Mutational analysis of a minibinder against a YCII-related domain

An arginine on a helix of the target, with another arginine one turn away on either side, marks the binding site on this YCII-related domain-containing protein from Alphaproteobacteria. Acidic residues share the helix, and strands and loops lie alongside. The interfaces described here are generated by a model, so structures and binding effects alike are computed rather than measured.

Target sequence: MAFFTMHCHHHPDKDEARDAVRPTHREWVKSGGNGLASVLIGSAFLHDDGSPAGHWGILEADTRENAQSFAEGDPFNKNGIVERIQITALPDGFQAHRITERMSG

Starting 94-residue minibinder: MSRRSRARKRRKYRIMREIRRALYRLFRLLDEEGGGSEAREAYNYSYNDLYLDSPKALREAYEIALRIIRRLRRVSPSIRYYAREAEYYLSLLR

Initially, binder Y45, L50 and Y51 of helix 2 lie across the site, D53 and S54 in the following loop meet the charged helix, and K12 and Y13 of helix 1 reach target D15. Every mutation is in the binder and is judged against the parent sequence, the best design up to that point.

1. Of the parent sequence and the L50A/K56A variant, the better predicted binder is the parent. L50 packs against target S43 and H55, and K56 against target D19. Alanine is probably too short to preserve these contacts, and the variant has no reliable pose.

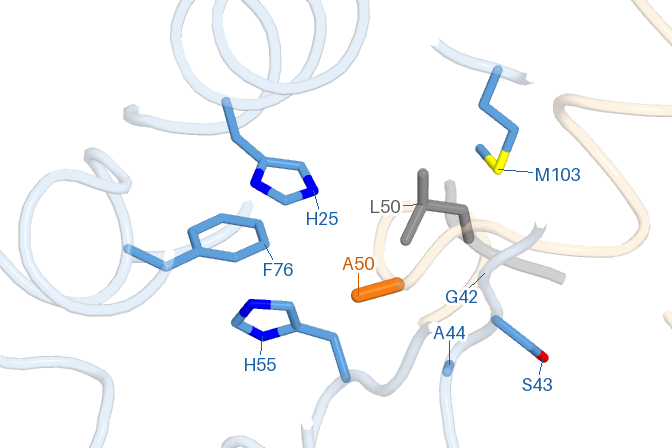
L50A near target S43 and H55, with the old side chain in gray, the new one in orange and target residues in blue. Dashes in these pictures mark polar contacts in a single prediction; the text goes by what most predictions agree on, which may be fewer bonds.

2. The model indicates that Y13R with S54D weakens the interface. In the parent, Y13 hydrogen-bonds to target D15 and rests on the target's G50–P52 loop, while S54 hydrogen-bonds to target D19. The variant cannot be placed with confidence; an aspartate facing D19 may be repelled.

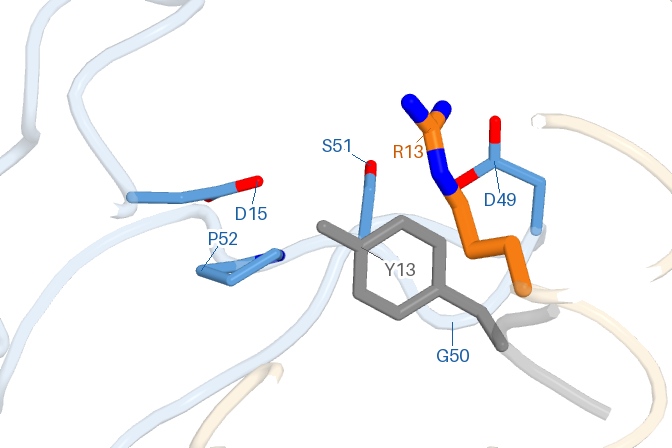
Y13R beside target D15 and the D49–P52 loop.

3. With Y13R, N48D and S54D together, predicted binding gets worse. The additional mutation puts a charge where N48 packs against target I41 and M103, both nonpolar. It does not rescue the previous pair, and the pose remains uncertain.

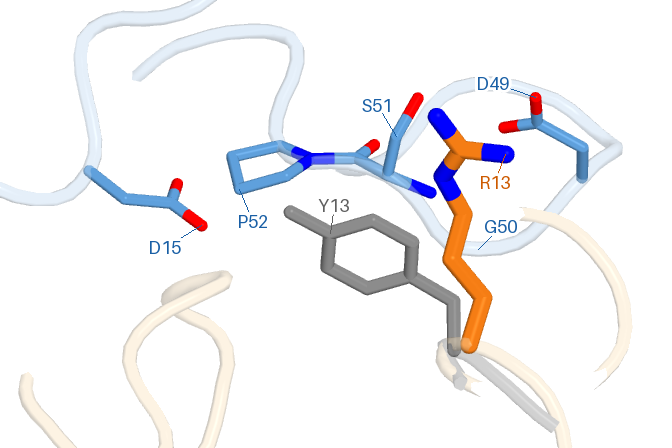
Y13R, with the variant laid onto the parent's pose, near target D15 and D49–P52.

4. The Y13T/D53E variant is expected to bind the target less well. D53 forms salt bridges with target R18 and R22 but also lies near the like-charged D19. Glutamate keeps that conflict, and threonine has much less reach than Y13. No dependable pose emerges to show which matters.

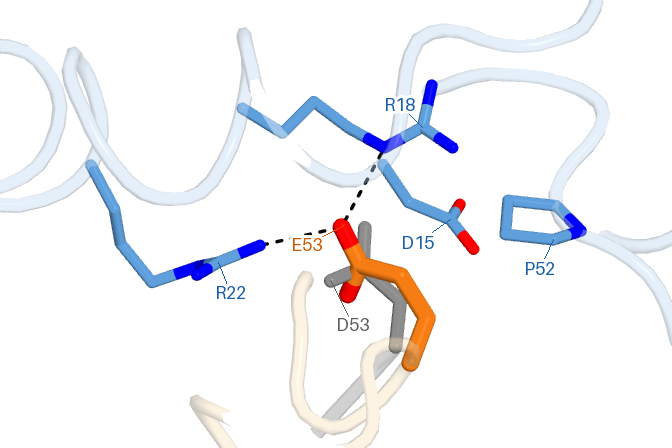
D53E among target D15, R18, R22 and P52.

5. R10K, R40I and Y51F amount to a neutral change in predicted binding. Y51 packs on target R22 and R26, whereas F51, lacking the hydroxyl, settles against target H25, S43, A44, H55 and F76. Neither K10 nor I40 makes a steady contact, and binder Y13 loses its hydrogen bond to target D15. Gains and losses may cancel, and the parent is retained.

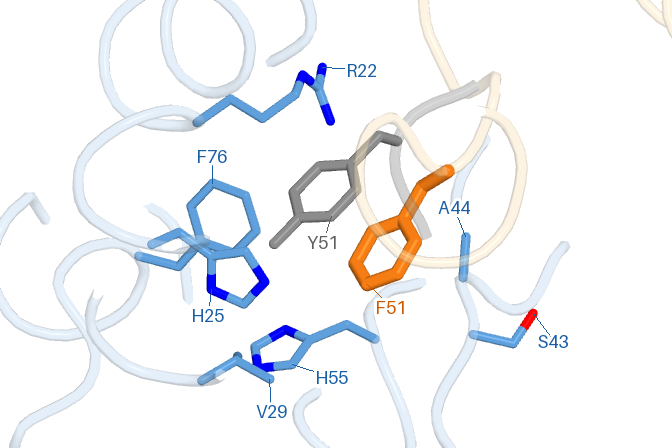
Y51F with target R22, H25, S43, A44, H55 and F76.

6. For the D49Y/S54R variant, the modelled interface binds worse. Binder D49 only grazes target S43 and A44, while S54 hydrogen-bonds to target D19. Arginine could in principle pair with D19, but no credible pose is found, perhaps because the larger side chains do not fit.

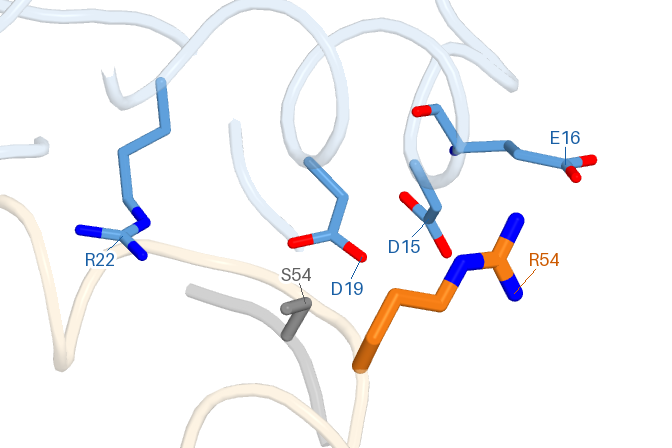
S54R near target D15, E16, D19 and R22.

7. Between the parent sequence and the Y13F/D49T/A57E variant, the prediction favors the parent. Phenylalanine lacks the hydroxyl that Y13 offers target D15. Binder D49 and A57 make only marginal contacts, the latter with target R22. Without a settled pose, the loss cannot be traced to one mutation.

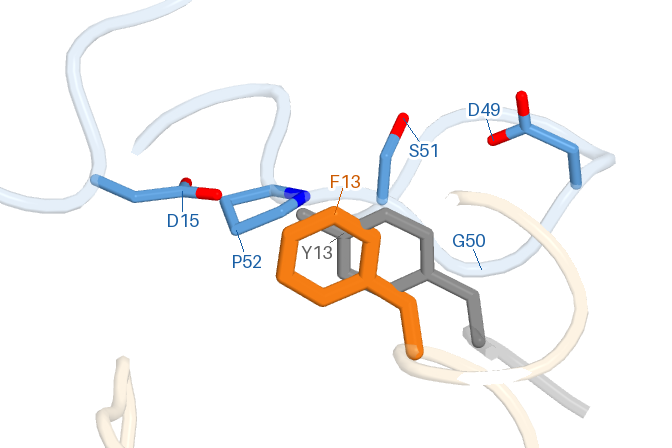
Y13F beside target D15 and D49–P52.

8. According to the model, L52D with D53M greatly strengthens the interface. L52 has no steady contact, but in a shifted pose D52 forms a salt bridge with target R22, makes backbone hydrogen bonds to R18 and R22, and packs on R18, A44 and P52. M53 trades the old salt bridges for packing on target R22. Moving the acid one position plausibly keeps the attraction to arginine while easing repulsion from target D19. Binder S54 gains packing on target D15 and a backbone hydrogen bond to D19, and binder D49 now rests on target R22, although L50 and Y51 lose some packing. This variant becomes the parent sequence.

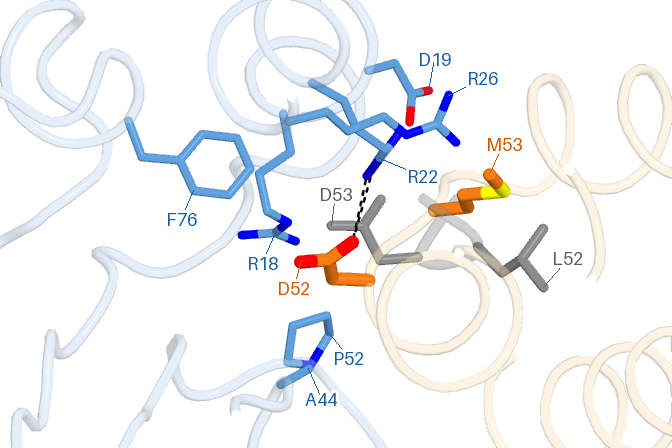
L52D and D53M, with the old binder laid onto the new pose, near target R18, D19, R22, A44 and P52.

9. With K9A and Y51M, computed binding gets worse. Alanine gives up the light contacts of K9 with target D13, D49 and S51, and binder R10 no longer packs on target D49. Methionine, like Y51, merely brushes target A44, L46 and P52, so nothing appears to repay those losses.

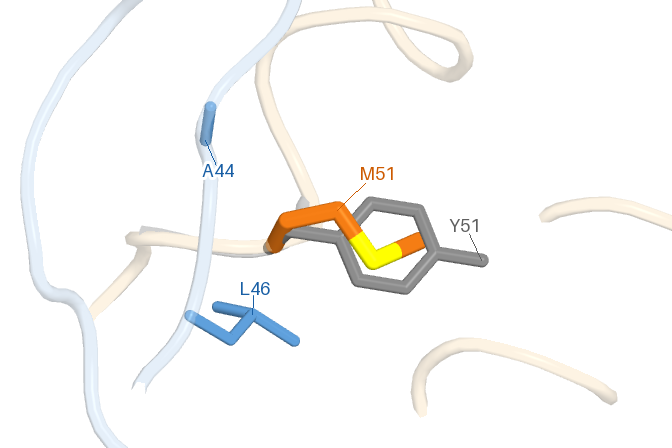
Y51M beside target A44 and L46.

10. The Y13N/S54A variant is predicted to bind far worse. Alanine removes the hydroxyl with which S54 can bond to target D19, and asparagine offers less surface than Y13 to the target's G50–P52 loop. Both changes may contribute, and the model finds no convincing pose.

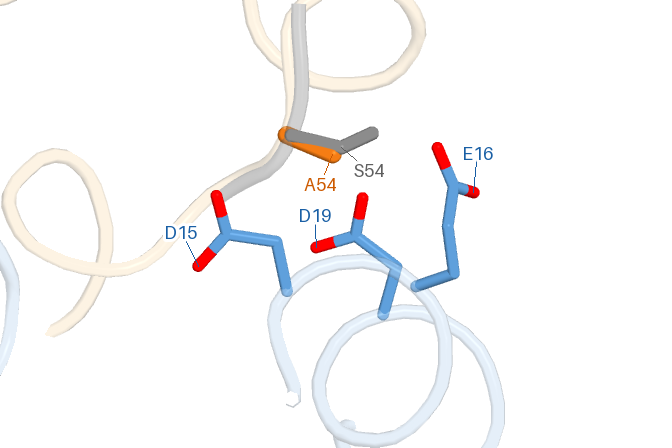
S54A near target D15, E16 and D19.

11. R10M, Y45D and D52G together are a predicted setback. G52 keeps the backbone hydrogen bonds to target R18 and R22 but loses the packing and salt bridge of D52, and M10 loosens the contact with target D49. D45 gains a salt bridge to target R26, and new contacts form elsewhere, including a hydrogen bond from binder N48 to target S43. These apparently do not make up for the losses.

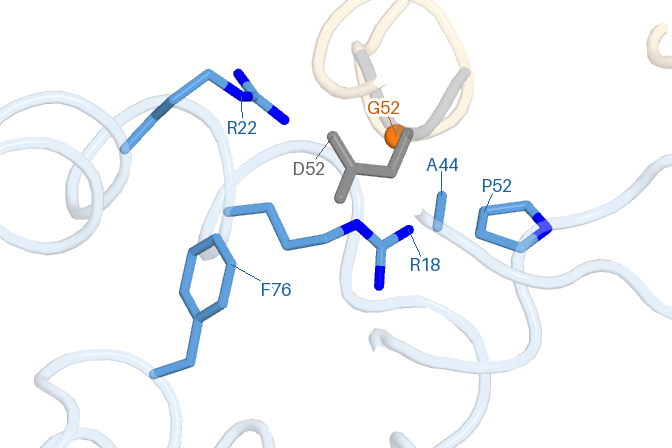
D52G near target R18, R22, A44 and P52.

12. For the D49E/Y51I/E87R variant, the interface is predicted to bind better. I51 packs against target A44 and L46, which tyrosine only skims, suggesting that a compact, branched side chain suits this nonpolar patch. E49 preserves the aspartate's packing on target R22 and salt bridge to R26, and R87 makes no steady contact. Binder K9 gains a salt bridge with target D49, while D52 loses its backbone bond to target R18. All three mutations enter the parent sequence.

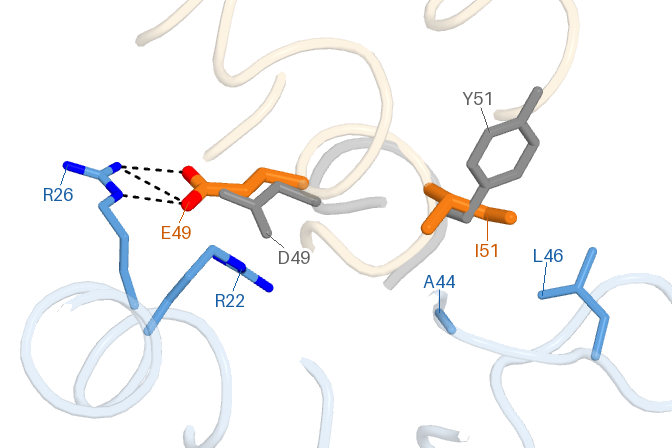
Y51I and D49E with target R22, R26, A44 and L46.

13. Of the parent sequence and the K9V/M53E/S54R variant, the parent is by far the better predicted binder. Valine cannot keep the K9 salt bridge with target D49, glutamate returns an acid to the vicinity of target D19, and arginine replaces the serine bonded to D19. These are possible causes only, as the pose is unresolved.

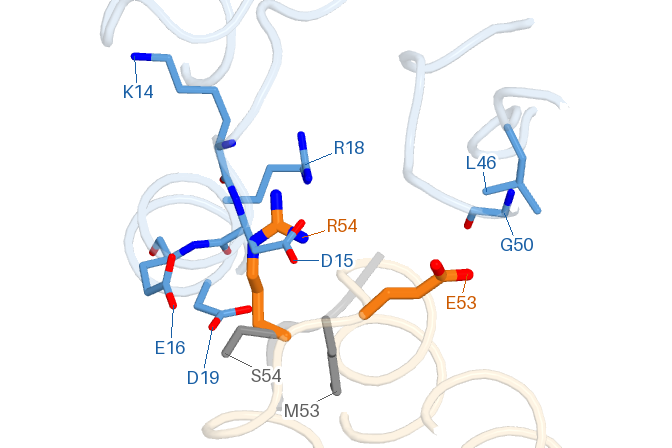
S54R and M53E, with the variant laid onto the parent's pose, near target D15, E16, R18 and D19.

14. In the model, R40Y, D52Y and M53D greatly weaken the interface. The pose shifts, and Y52 keeps none of the contacts of D52 with target R18, R22, A44 and P52. D53 pairs with target R18 and R22, but at the probable cost of approaching the acids D15 and D19. Binder K12 gains a salt bridge to target D15, S54 loses its backbone bond to target D19, and position 40 still has no steady contact.

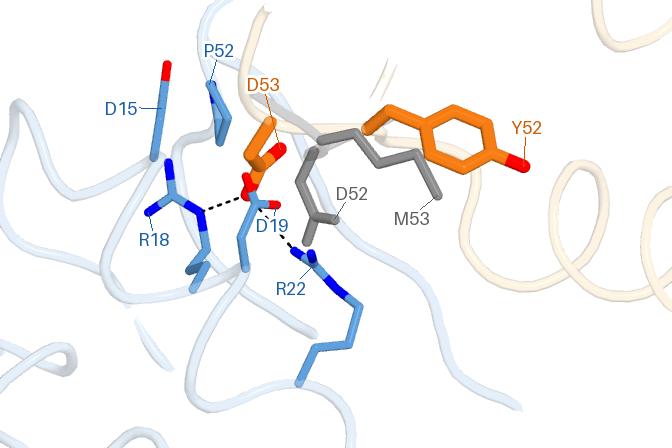
D52Y and M53D, with the old binder laid onto the new pose, near target D15, R18, D19, R22 and P52.

15. With Y45F, N48H and I51L, predicted binding gets much worse. L51 retains target A44 but loses L46, so side-chain shape may matter here. F45 packs on target R26 as tyrosine does, and H48 packs on target M103, which N48 touches only lightly. These modest changes do not explain so large a decline.

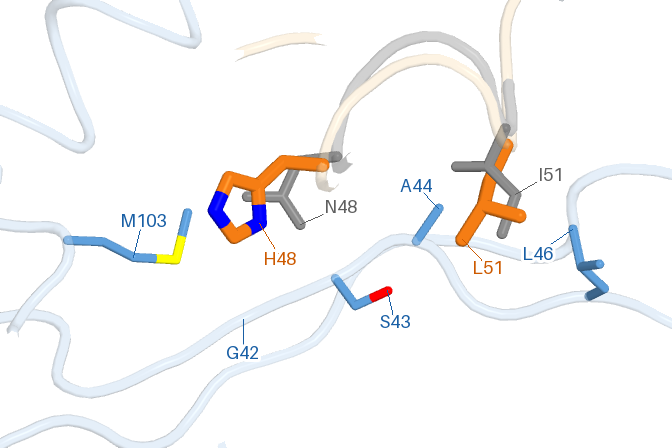
I51L and N48H with target G42, S43, A44, L46 and M103.

16. The E49D/D52K/A57P variant is expected to bind far less well and has no trustworthy pose. Lysine reverses the charge of the residue paired with target R22, inviting repulsion, and proline may distort binder helix 3 near target D19. Aspartate at binder position 49 has already paired with target R26 in an earlier parent, making it a less likely cause.

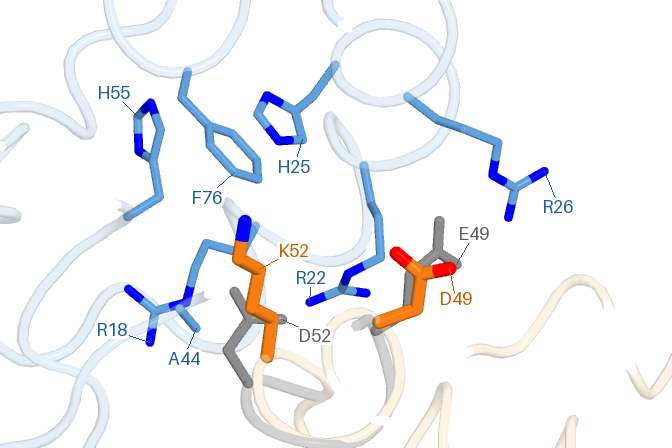
D52K and E49D, with the variant laid onto the parent's pose, near target R18, R22 and R26.

17. K9I, N48Y and A57R are together a large predicted setback. Y48 turns light contact with target G42, S43 and M103 into packing and hydrogen-bonds to H25. R57 packs on target D19, and binder D52 gains a salt bridge with target R18. I9 still packs on target D49 but loses the salt bridge. That loss may contribute, though the contacts leave the size of the effect unexplained.

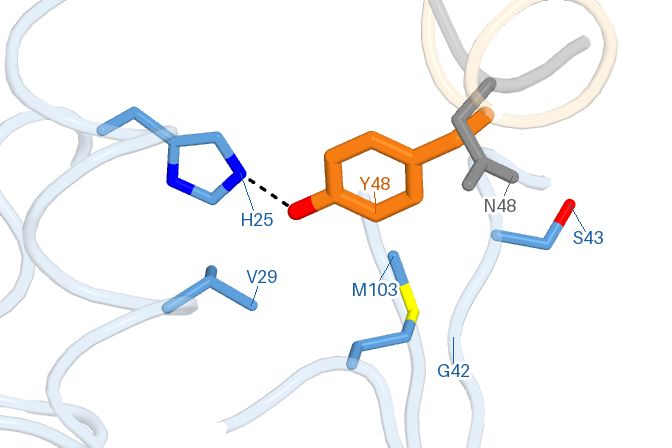
N48Y with target H25, G42, S43 and M103.

18. For the D52L/A57D/A83L variant, the computed interface binds far worse. Leucine forfeits the D52 salt bridge with target R22, and D57 introduces an acid where alanine grazes target D19. A83 has no steady target contact. The variant's placement is too uncertain to separate these effects.

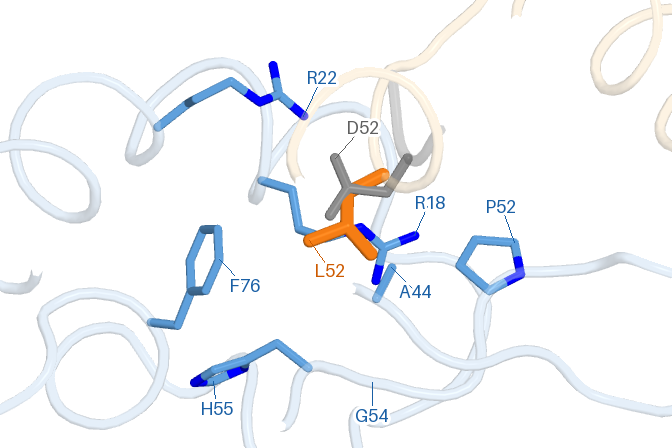
D52L near target R18, R22, A44, P52 and F76.

19. Of the parent sequence and the Y13L/Y45N/D52F variant, the better predicted binder is the variant. F52 gives up the bonds to target R22, keeps the packing on R18, A44 and P52, and extends it to H10, G54, H55 and F76. Its ring appears to fill a pocket that aspartate only partly occupies. The earlier Y52 makes no such contacts, perhaps because of its hydroxyl or its companion mutations. L13 packs on target D49 and S51 without the tyrosine's bond to D15, and N45 still rests on target R26. Binder M53 gains packing on target R22, while R10 loses its packing on target D49. All three mutations are kept.

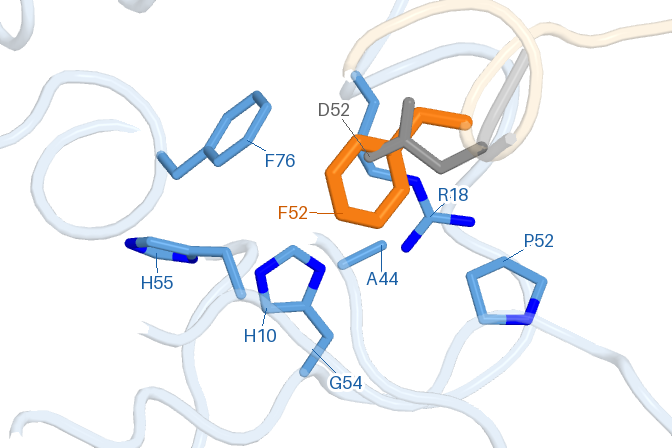
D52F with target H10, R18, A44, P52, G54, H55 and F76.

This last variant is the best design overall, with a confidently modelled interface and far better predicted binding than the start. It carries Y13L, Y45N, D49E, Y51I, L52F, D53M and E87R.

Final sequence: MSRRSRARKRRKLRIMREIRRALYRLFRLLDEEGGGSEAREAYNNSYNELIFMSPKALREAYEIALRIIRRLRRVSPSIRYYAREARYYLSLLR

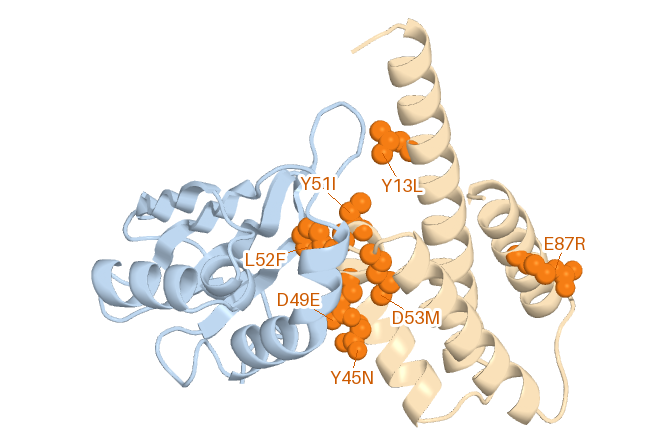
The final complex, with the target in pale blue, the binder in pale orange and side chains that differ from the start as orange spheres.

The predictions favor an interface carried by binder positions 49 and 51–54, although no mutation is tested alone. At 52 they favor phenylalanine, packed among target H10, R18, A44, P52, H55 and F76, with aspartate a workable alternative that pairs with R22. They favor isoleucine at 51 against target A44 and L46, uncharged methionine at 53 along R22, and a small hydrogen-bonding serine at 54 facing D19. Opposite charges support this core, with binder E49 meeting target R26 and binder K9 meeting target D49. Binder L13 and N45 add peripheral packing, but their own benefit is unproven.

The same predictions argue against acids at binder positions 53, 54 and 57, near target D19, and against glycine, lysine, leucine or tyrosine at 52 in the combinations tried. Every variant replacing binder K9, N48, S54 or A57 is predicted to bind worse, even when it adds contacts, so these residues are best left in place.